# Interface changes in a nanobody designed against a polynucleotide kinase

The target was polynucleotide kinase from Phyllobacteriaceae, possibly a single domain of it.

Target sequence: MSGWIGVDFDRTLAVYNGWKGYNHLGEPIMPMVDRIKRWLANGVEVRIFTARWCDVENRQTLQTLMHAWLAKLDIPPLKITNEKDFDTIEIWDDIAVGVEPNTGQCRMGPTGRPLW

Starting nanobody (VHH), numbered sequentially along the chain: EVQLVESGGGLVQPGGSLRLSCAASGVDIEVLVMGWFRQAPGKGREFVATHFRVGGEGRTNYADSVKGRFTISRDNAGNSVYLQMNSLRAEDTAVYYCLFIIEGEPKKEDFDVYWGQGTQVTVSS

In silico complex, binder last:
């Protein structure tokens, strides 16, 4: 598989109970951790796809903290981004709504808001 | 009170080498991450290299701009980190800062981040 899979951090990869500062990264969500490890073992590129990357002034510190968090789980340093590109193949995100291609139909339910 | 002191900076010609050192004092637990960042005049602080000591044998990570030229290492017995810089270029001119990350209190899921004062590296003919 060529290209990369984006995985959101808060509430997708790590437990999140509200903002507690940029030095605070929640406990790992092990089913998602295990999924990432399987992808990496199969040569799939994975990137952290996170809103935390919007803080441009603190990006380098955030990257180091997230790489430390990943290293504690025996995961190599992954690229971090908040942008798609032409090589993006999937996004895993708790707030995303899946759409059936070319139909405008939800493939997965919305985040609790009316569909209309 | 953790304090970090960098040394080893200076003036060097293009193609030359320097070895930076950073020593920590006041650390009484194992340091999770040791690393180097740099800041050129008028620019933001840029990642250079990190060494992670987790799960046995550590891991290293490098910025693409320095791969193959710079090598990070650490003293296994002490709290010192080094950056061997080879094949230096004018664009490597910057103040270099060391970084230590220590995992905070176990139940808080926090990291304590410490920076050194910086050491100047100037690459000029």
């Amino acid at each position: 598989m060529s290209g990369w899979i984006g995985v959101d951090f808060d509430r997708t990869l790590a437990v999140y109970n509200g903002w507690k500062g940029y030095n605070h990264l929640g406990e790992p969500i092990m089913p998602m951790v295990d999924r990432i490890k399987r992808w990496l073992a199969n040569g799939v590129e994975v990137r952290i796809f996170t809103a935390r990357w919007c803080d441009v002034e603190n990006r380098q510190t955030l990257q180091t903290l997230m790489h430390a968090w990943l290293a504690k789980l025996d995961i190599p340093p992954l690229k971090i981004t908040n942008e798609k590109d032409f090589d993006t193949i999937e996004i895993w995100d708790d707030i995303a709504v899946g759409v059936e291609p070319n139909t405008g139909q939800c493939r997965m339910g919305p985040t609790g808001r009316p569909l209309w | 009170e953790v304090q970090l002191v960098e040394s080893g900076g200076g003036l060097v010609q293009p193609g030359g080498s320097l070895r930076l050192s950073c020593a920590a004092s006041g650390v009484d637990i194992e340091v999770l991450v040791m690393g180097w960042f740099r800041q050129a005049p008028g620019k933001g602080r840029e990642f250079v290299a990190t060494h992670f000591r987790v799960g046995g044998e550590g891991r290293t990570n490098y910025a693409d701009s320095v791969k193959g030229r710079f090598t990070i290492s650490r003293d296994n017995a002490g709290n010192s980190v080094y950056l061997q810089m080879n094949s230096l270029r004018a664009e490597d001119t910057a103040v270099y800062y060391c970084l230590f990350i220590i995992e905070g209190e176990p139940k808080k899921e926090d990291f304590d981040v410490y920076w050194g004062q910086g050491t100047q590296v100037t690459v000029s003919s």

All structures and effects on binding were computed, and none was measured experimentally.

## 1. Variant L32Y

The change L32Y, in the binder's CDR1, was predicted to impair binding. Leu32 had only grazed Ala68 and Lys72 on the target helix, and the tyrosine variant could not be placed reliably on the target. A larger, rigid ring may have been hard to fit there. The starting design remained the incumbent, the best design so far.

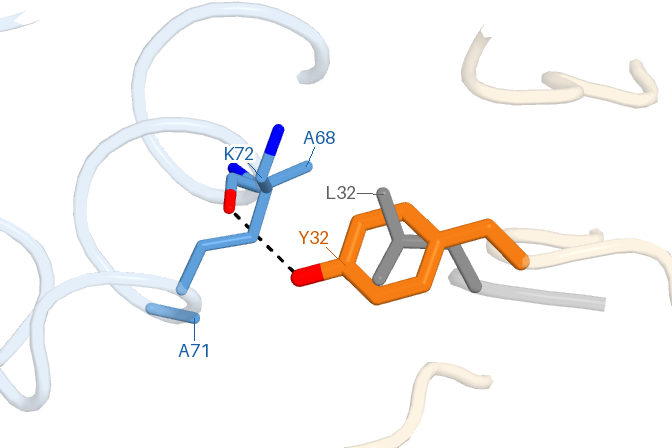
L32Y near target Ala68, Ala71 and Lys72, with the old side chain in gray, the new one in orange and target residues in blue. In every panel, a dashed line is a polar contact in that particular model; some don't hold up in repeat predictions, and the text doesn't count them.

## 2. Variant D110S

D110S, in CDR3, was predicted to be tolerated, without appreciable gain. Asp110 had hydrogen-bonded to His24 in a target loop, whereas serine simply rested against it. The backbone of binder Lys108 also lost its bond to His24, while binder Val113 reached target Leu65. The carboxylate appeared dispensable, but the change was not kept.

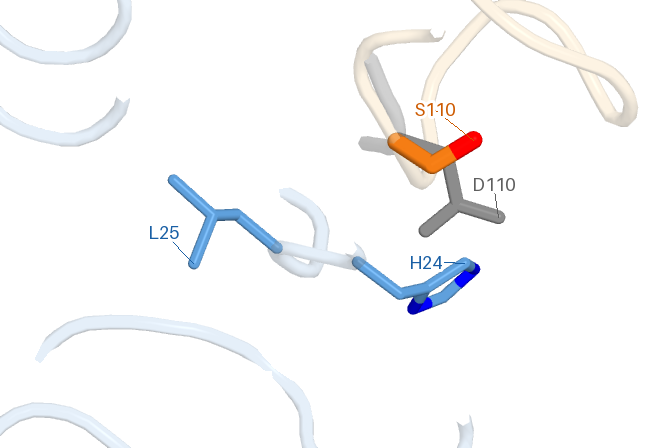
D110S beside target His24 and Leu25, with the old binder superimposed on the new pose.

## 3. Variant E109W

Introducing E109W into CDR3 was predicted to stabilize the complex. Glu109 had lain along target residues His24 to Glu27, making backbone hydrogen bonds but placing its negative charge near that of Glu27. Tryptophan instead bridged the target's loop (Gly26, Glu27, Pro28) and helix (Trp69, Lys72, Leu73), and binder Glu103 and Phe111 settled against Lys72. Relief of charge repulsion and burial of a broad aromatic surface probably both contributed. This variant became the incumbent.

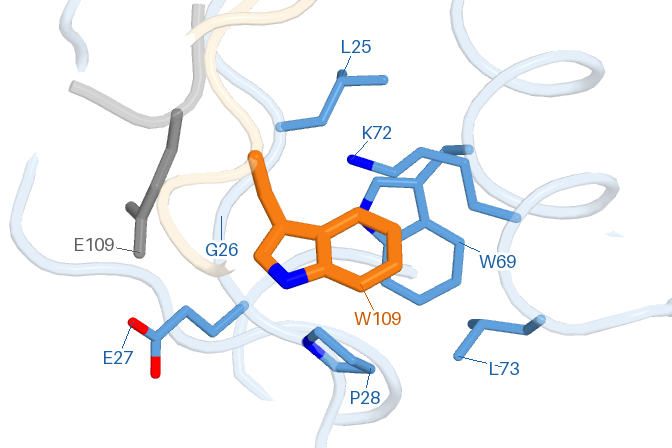
E109W among target Leu25, Gly26, Glu27, Pro28, Trp69, Lys72 and Leu73.

## 4. Variant V33Q/W109L

The pair V33Q/W109L was predicted to be severely damaging, and no dependable model of the complex emerged. Leucine probably could not span the target's loop and helix as tryptophan had. In CDR1, glutamine brought a longer, polar group where Val33 had skimmed target Thr64 and Ala68. The two effects could not be separated, and neither change was retained.

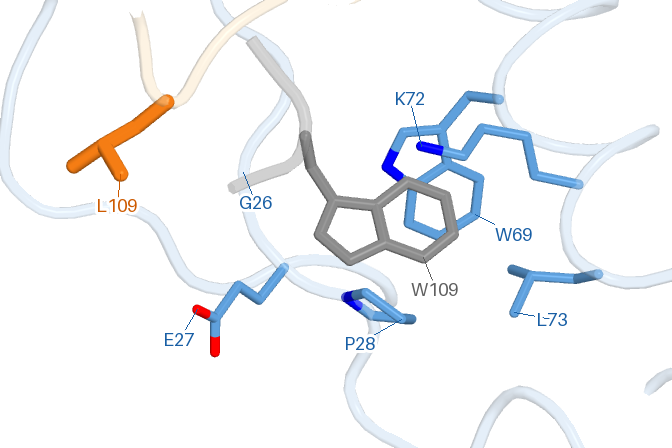
W109L superimposed on the earlier design's pose, with target Gly26 to Pro28, Trp69, Lys72 and Leu73.

## 5. Variant I101D

On its own, I101D was predicted to destabilize the complex greatly. Ile101, in CDR3, had lain against Thr64 and Leu65 of the target helix; with aspartate, the binding arrangement became uncertain. The likely cause was the loss of nonpolar contact, together with the cost of removing water from a charge beside leucine. Isoleucine stayed.

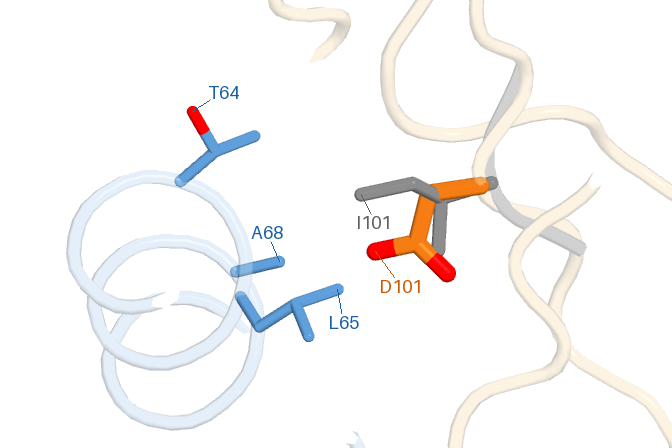
I101D facing target Thr64, Leu65 and Ala68.

## 6. Variant F52E/E57I/V113L

Together, F52E/E57I/V113L were expected to help binding. In CDR2, glutamate largely gave up the contacts of Phe52 with target His67 and Ala68, and position 57 had no persistent partner before or after. In CDR3, the longer Leu113 kept target Leu65 and also reached Asn23.

Elsewhere, binder Phe47 gained a backbone hydrogen bond to target Gln60, while binder Arg59 bonded to the His67 backbone and met Pro77. The binder may have seated better overall, although no single change could be credited. All three entered the incumbent.

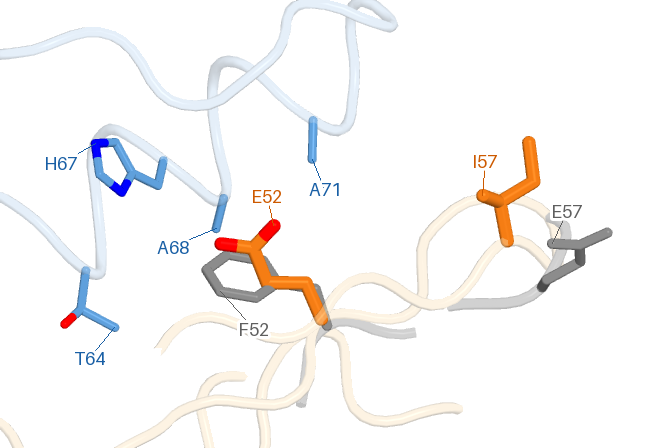
F52E and E57I, shown with target Thr64, His67, Ala68 and Ala71.

## 7. Variant V54L/R59D/K108A

V54L/R59D/K108A was predicted to impair binding sharply and was discarded. In CDR2, Arg59 had hydrogen-bonded to the backbone of target His67 and Ile75 and leaned on Pro76 and Pro77. Aspartate, short and unable to donate such bonds, made no lasting contact. Leu54 lay against target Ala68 and Ala71, whereas valine had met Ala71 and Lys72. Ala108 preserved the backbone bond to Lys72. Losing arginine was the most plausible cause, though it was not isolated here.

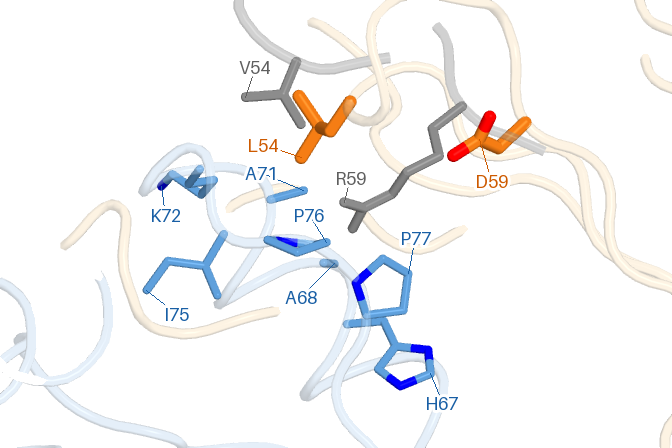
V54L and R59D near target His67, Ala68, Ala71, Lys72 and Ile75 to Pro77.

## 8. Variant I101V/E103D/W109F

A large loss of binding was predicted for I101V/E103D/W109F, which shortened three CDR3 side chains. Val101 only brushed target Leu65, while Asp103 maintained the salt bridge to Lys72. Phe109 retained most of tryptophan's partners but lost target Gly26, its backbone bonding to Glu27 instead. The binder's framework also lost interactions with Gln60 and Thr61, suggesting a looser fit overall. The incumbent stood.

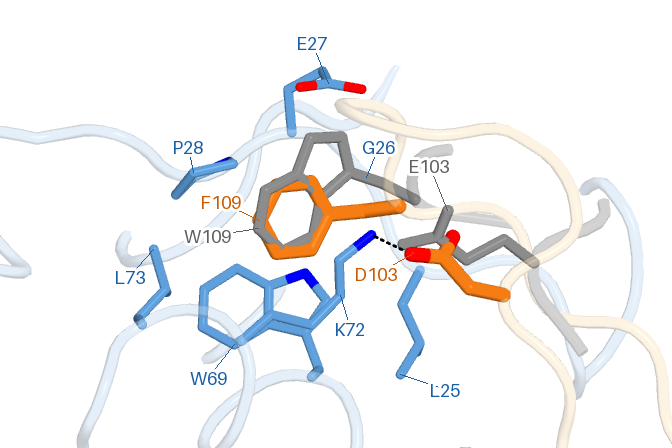
W109F and E103D with target Leu25 to Pro28, Trp69, Lys72 and Leu73.

## 9. Variant E52W/E103Q/W109V

The combination E52W/E103Q/W109V was expected to hurt badly, and its position on the target was unresolved. Valine offered little of tryptophan's surface, neutral glutamine could not form the salt bridge to target Lys72, and Trp52 added bulk beside the target helix. Any of these could have contributed, and none was adopted.

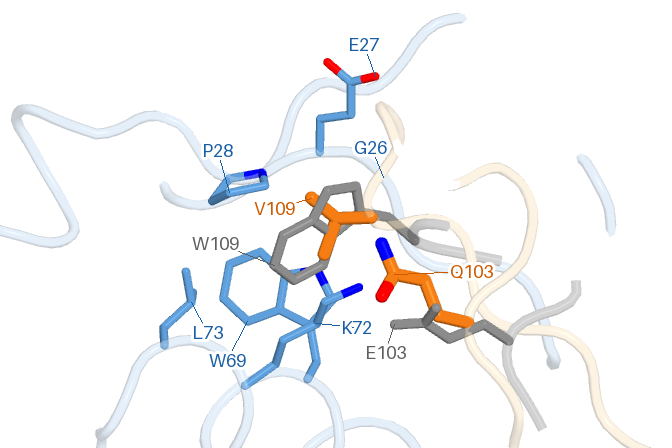
W109V and E103Q near target Gly26 to Pro28, Trp69, Lys72 and Leu73.

## 10. Variant I101V/K107N

I101V/K107N was predicted to destabilize the complex markedly and was set aside. Valine, one carbon shorter than isoleucine, again made only marginal contact with target Thr64 and Leu65. Asn107 grazed target Glu27, where lysine had lacked a regular partner. The hydrogen bonds from binder Phe47 to Gln60 and from binder Arg59 to His67 disappeared. Poorer filling at position 101 was a reasonable suspect, but the contacts did not fully explain so large an effect.

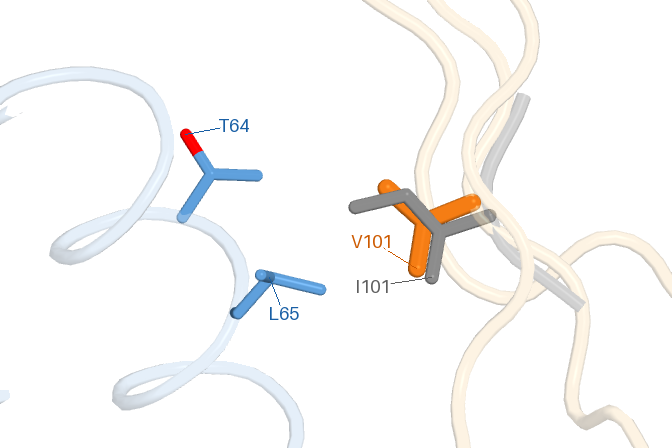
I101V beside target Thr64 and Leu65.

## 11. Variant K108P/D110S

Combining K108P/D110S was predicted to be damaging. Ser110 still hydrogen-bonded to target His24, but Pro108 lost the backbone bond that lysine had made to target Lys72. Since D110S alone had been tolerated in the starting design, proline was the likelier cause, perhaps because its ring restricted the conformation of CDR3. Neither change was carried forward.

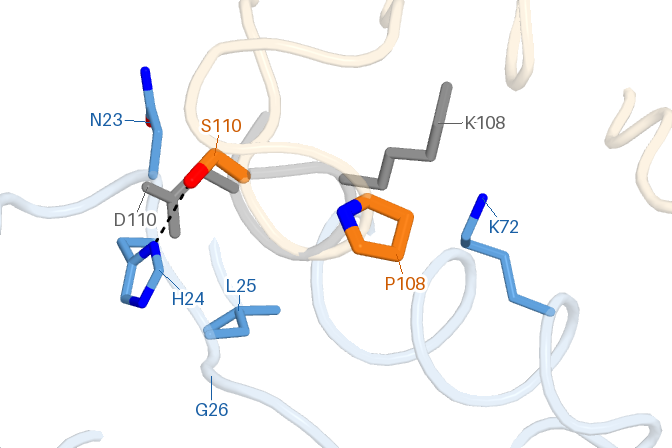
D110S and K108P with target Asn23 to Gly26 and Lys72.

## 12. Variant I101M/K108Y/W109E

I101M/K108Y/W109E was predicted to impair binding severely and yielded no trustworthy bound structure. Restoring Glu109 removed the aromatic bridge and presumably returned a negative charge to the vicinity of target Glu27. Flexible methionine replaced the branched residue facing target Leu65, and tyrosine added bulk near Lys72, but their shares of the effect were unknown. The incumbent was unchanged.

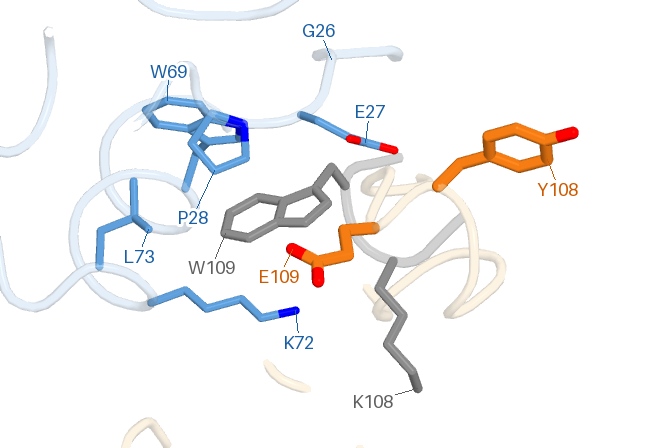
W109E and K108Y near target Gly26 to Pro28, Trp69, Lys72 and Leu73.

## 13. Variant E103W/D110S

With E103W/D110S, the complex was predicted to be strongly destabilized. Trp103 lay against target Lys72 but could not pair with its charge, and Ser110 touched His24 without hydrogen bonding. Binder Val54 lost Lys72, and framework interactions with Gln60 and Thr61 lapsed. Given the earlier tolerance of serine, the result suggested that position 103 was better served by an acid than by a large ring. The variant was dropped.

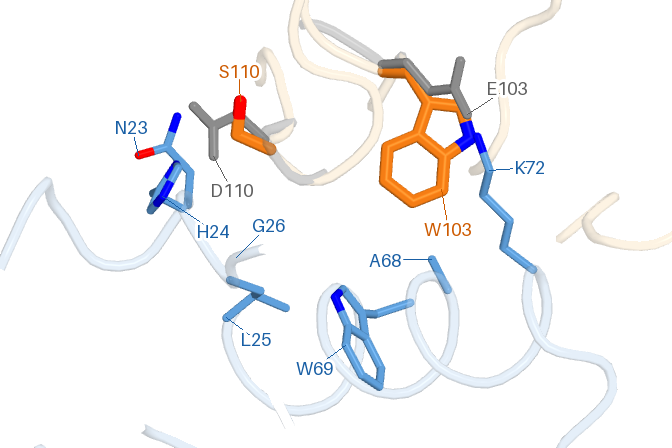
D110S and E103W with target Asn23 to Gly26, Ala68, Trp69 and Lys72.

## 14. Variant I101V/E103D

The changes I101V/E103D were expected to hurt binding and were not kept. Asp103 preserved the salt bridge to target Lys72, but Val101 again sat only loosely against the helix, and framework interactions with Gln60 and Thr61 were lost. The penalty was milder than in variant 8, which differed only by W109F, supporting a preference for tryptophan over phenylalanine at binder position 109.

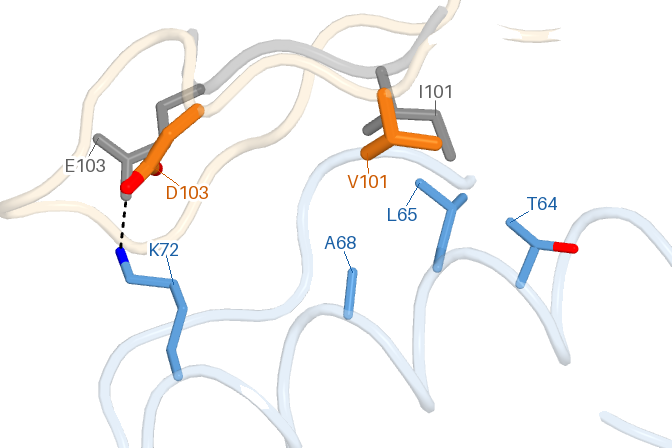
I101V and E103D facing target Thr64, Leu65, Ala68 and Lys72.

## 15. Variant D110T

D110T was predicted to leave binding essentially unchanged. Threonine stayed against target His24 without aspartate's hydrogen bond, and no other contacts shifted. As with serine, a small polar residue seemed sufficient here. The incumbent retained Asp110.

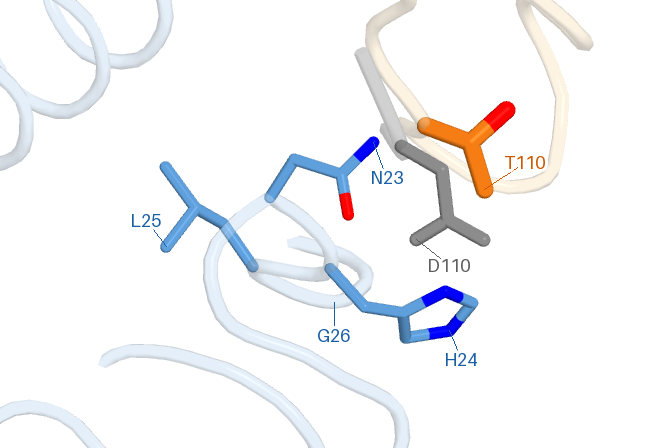
D110T alongside target Asn23, His24, Leu25 and Gly26.

## 16. Variant E52L/D110S

The pair E52L/D110S was predicted to be tolerated but not advantageous. Leu52 made firmer contact with target His67 than glutamate had, while Ser110 only skimmed Asn23 and His24. Binder Ile101 and Phe111 gained helix contacts as Phe37, Phe47 and Val54 lost some. These shifts may have offset one another, and the incumbent remained.

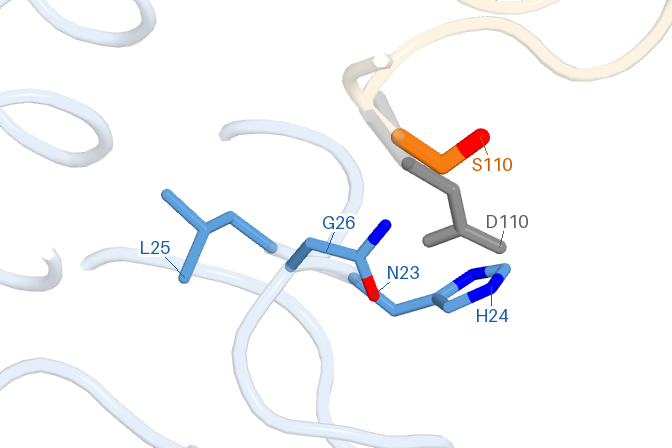
D110S near target Asn23, His24, Leu25 and Gly26.

## 17. Variant R59L

R59L, in CDR2, was predicted to impair binding. Leucine preserved contact with target Pro77 but lost Pro76 and could not hydrogen-bond to the backbone of His67 or Ile75. A new bond from binder Glu52 to His67 apparently did not compensate. Together with variant 7, this suggested that arginine's reach and hydrogen-bond donors suited the end of the target helix, and Arg59 was retained.

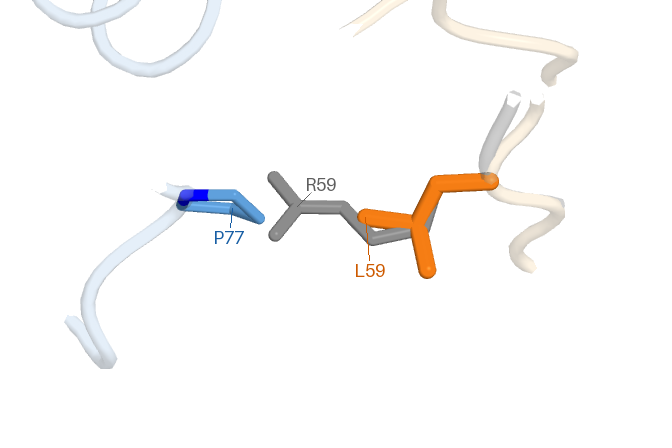
R59L beside target Pro77, with the old binder superimposed on the new pose.

## 18. Variant G55N/K107N

G55N/K107N was predicted to improve binding. Neither original residue had held a consistent contact. Asn55, in CDR2, lightly touched target Ala71, Lys72 and Asp74, while Asn107, in CDR3, did the same at Gly26 and Glu27. Binder Asp110 gained hydrogen bonds to the backbone of target Leu25 and Gly26, although Arg59 lost its bond to His67.

The benefit may have been indirect, through loop conformation, and could not be assigned to either change. It did make K107N a less likely explanation for variant 10. Both changes were kept.

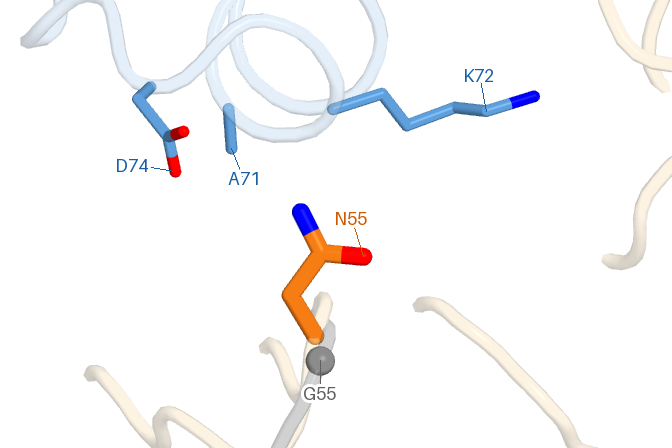
G55N near target Ala71, Lys72 and Asp74.

## Final design and target preferences

Variant 18 was the best design overall. It carried F52E/G55N/E57I/K107N/E109W/V113L and was predicted to bind far better than the starting nanobody, with a confidently modelled interface.

Final sequence: EVQLVESGGGLVQPGGSLRLSCAASGVDIEVLVMGWFRQAPGKGREFVATHERVNGIGRTNYADSVKGRFTISRDNAGNSVYLQMNSLRAEDTAVYYCLFIIEGEPNKWDFDLYWGQGTQVTVSS

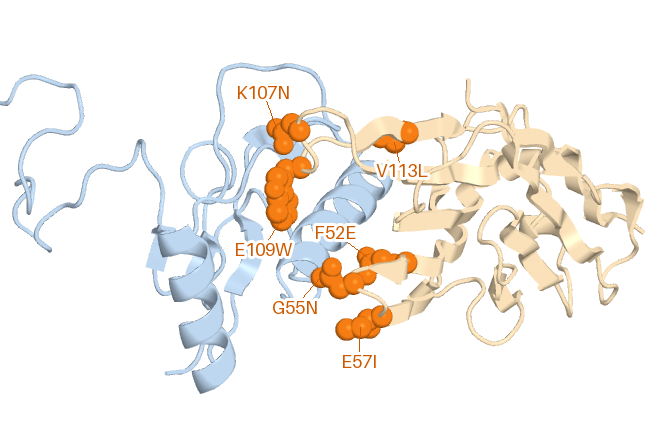
The final complex, with the target in pale blue, the binder in pale orange and side chains that differ from the start as orange spheres.

The predictions favored a CDR3 that joined the target's Asn23–Pro28 loop to its helix. This called for tryptophan at binder position 109, isoleucine at 101 against target Leu65, and an acid at 103 paired with Lys72. Binder Phe111, never varied, bonded to target Asn23 and covered Leu25, Leu65, Trp69 and Lys72, while Leu113 also met Asn23 and Leu65.

Outside CDR3, arginine was preferred at binder position 59, near target Pro77. Binder Val33 and Val54 lay along the helix, and framework Phe37 and Phe47 covered the Gln60 end. Position 110 accepted aspartate, serine or threonine, and position 52 appeared to accept either glutamate or leucine.

The predictions argued against aspartate at 101, tyrosine at 32, leucine at 59, and a smaller or acidic residue at 109. On less direct evidence from combined changes, they also disfavored valine at 101, aspartate at 59, proline at 108 and loss of the negative charge at 103.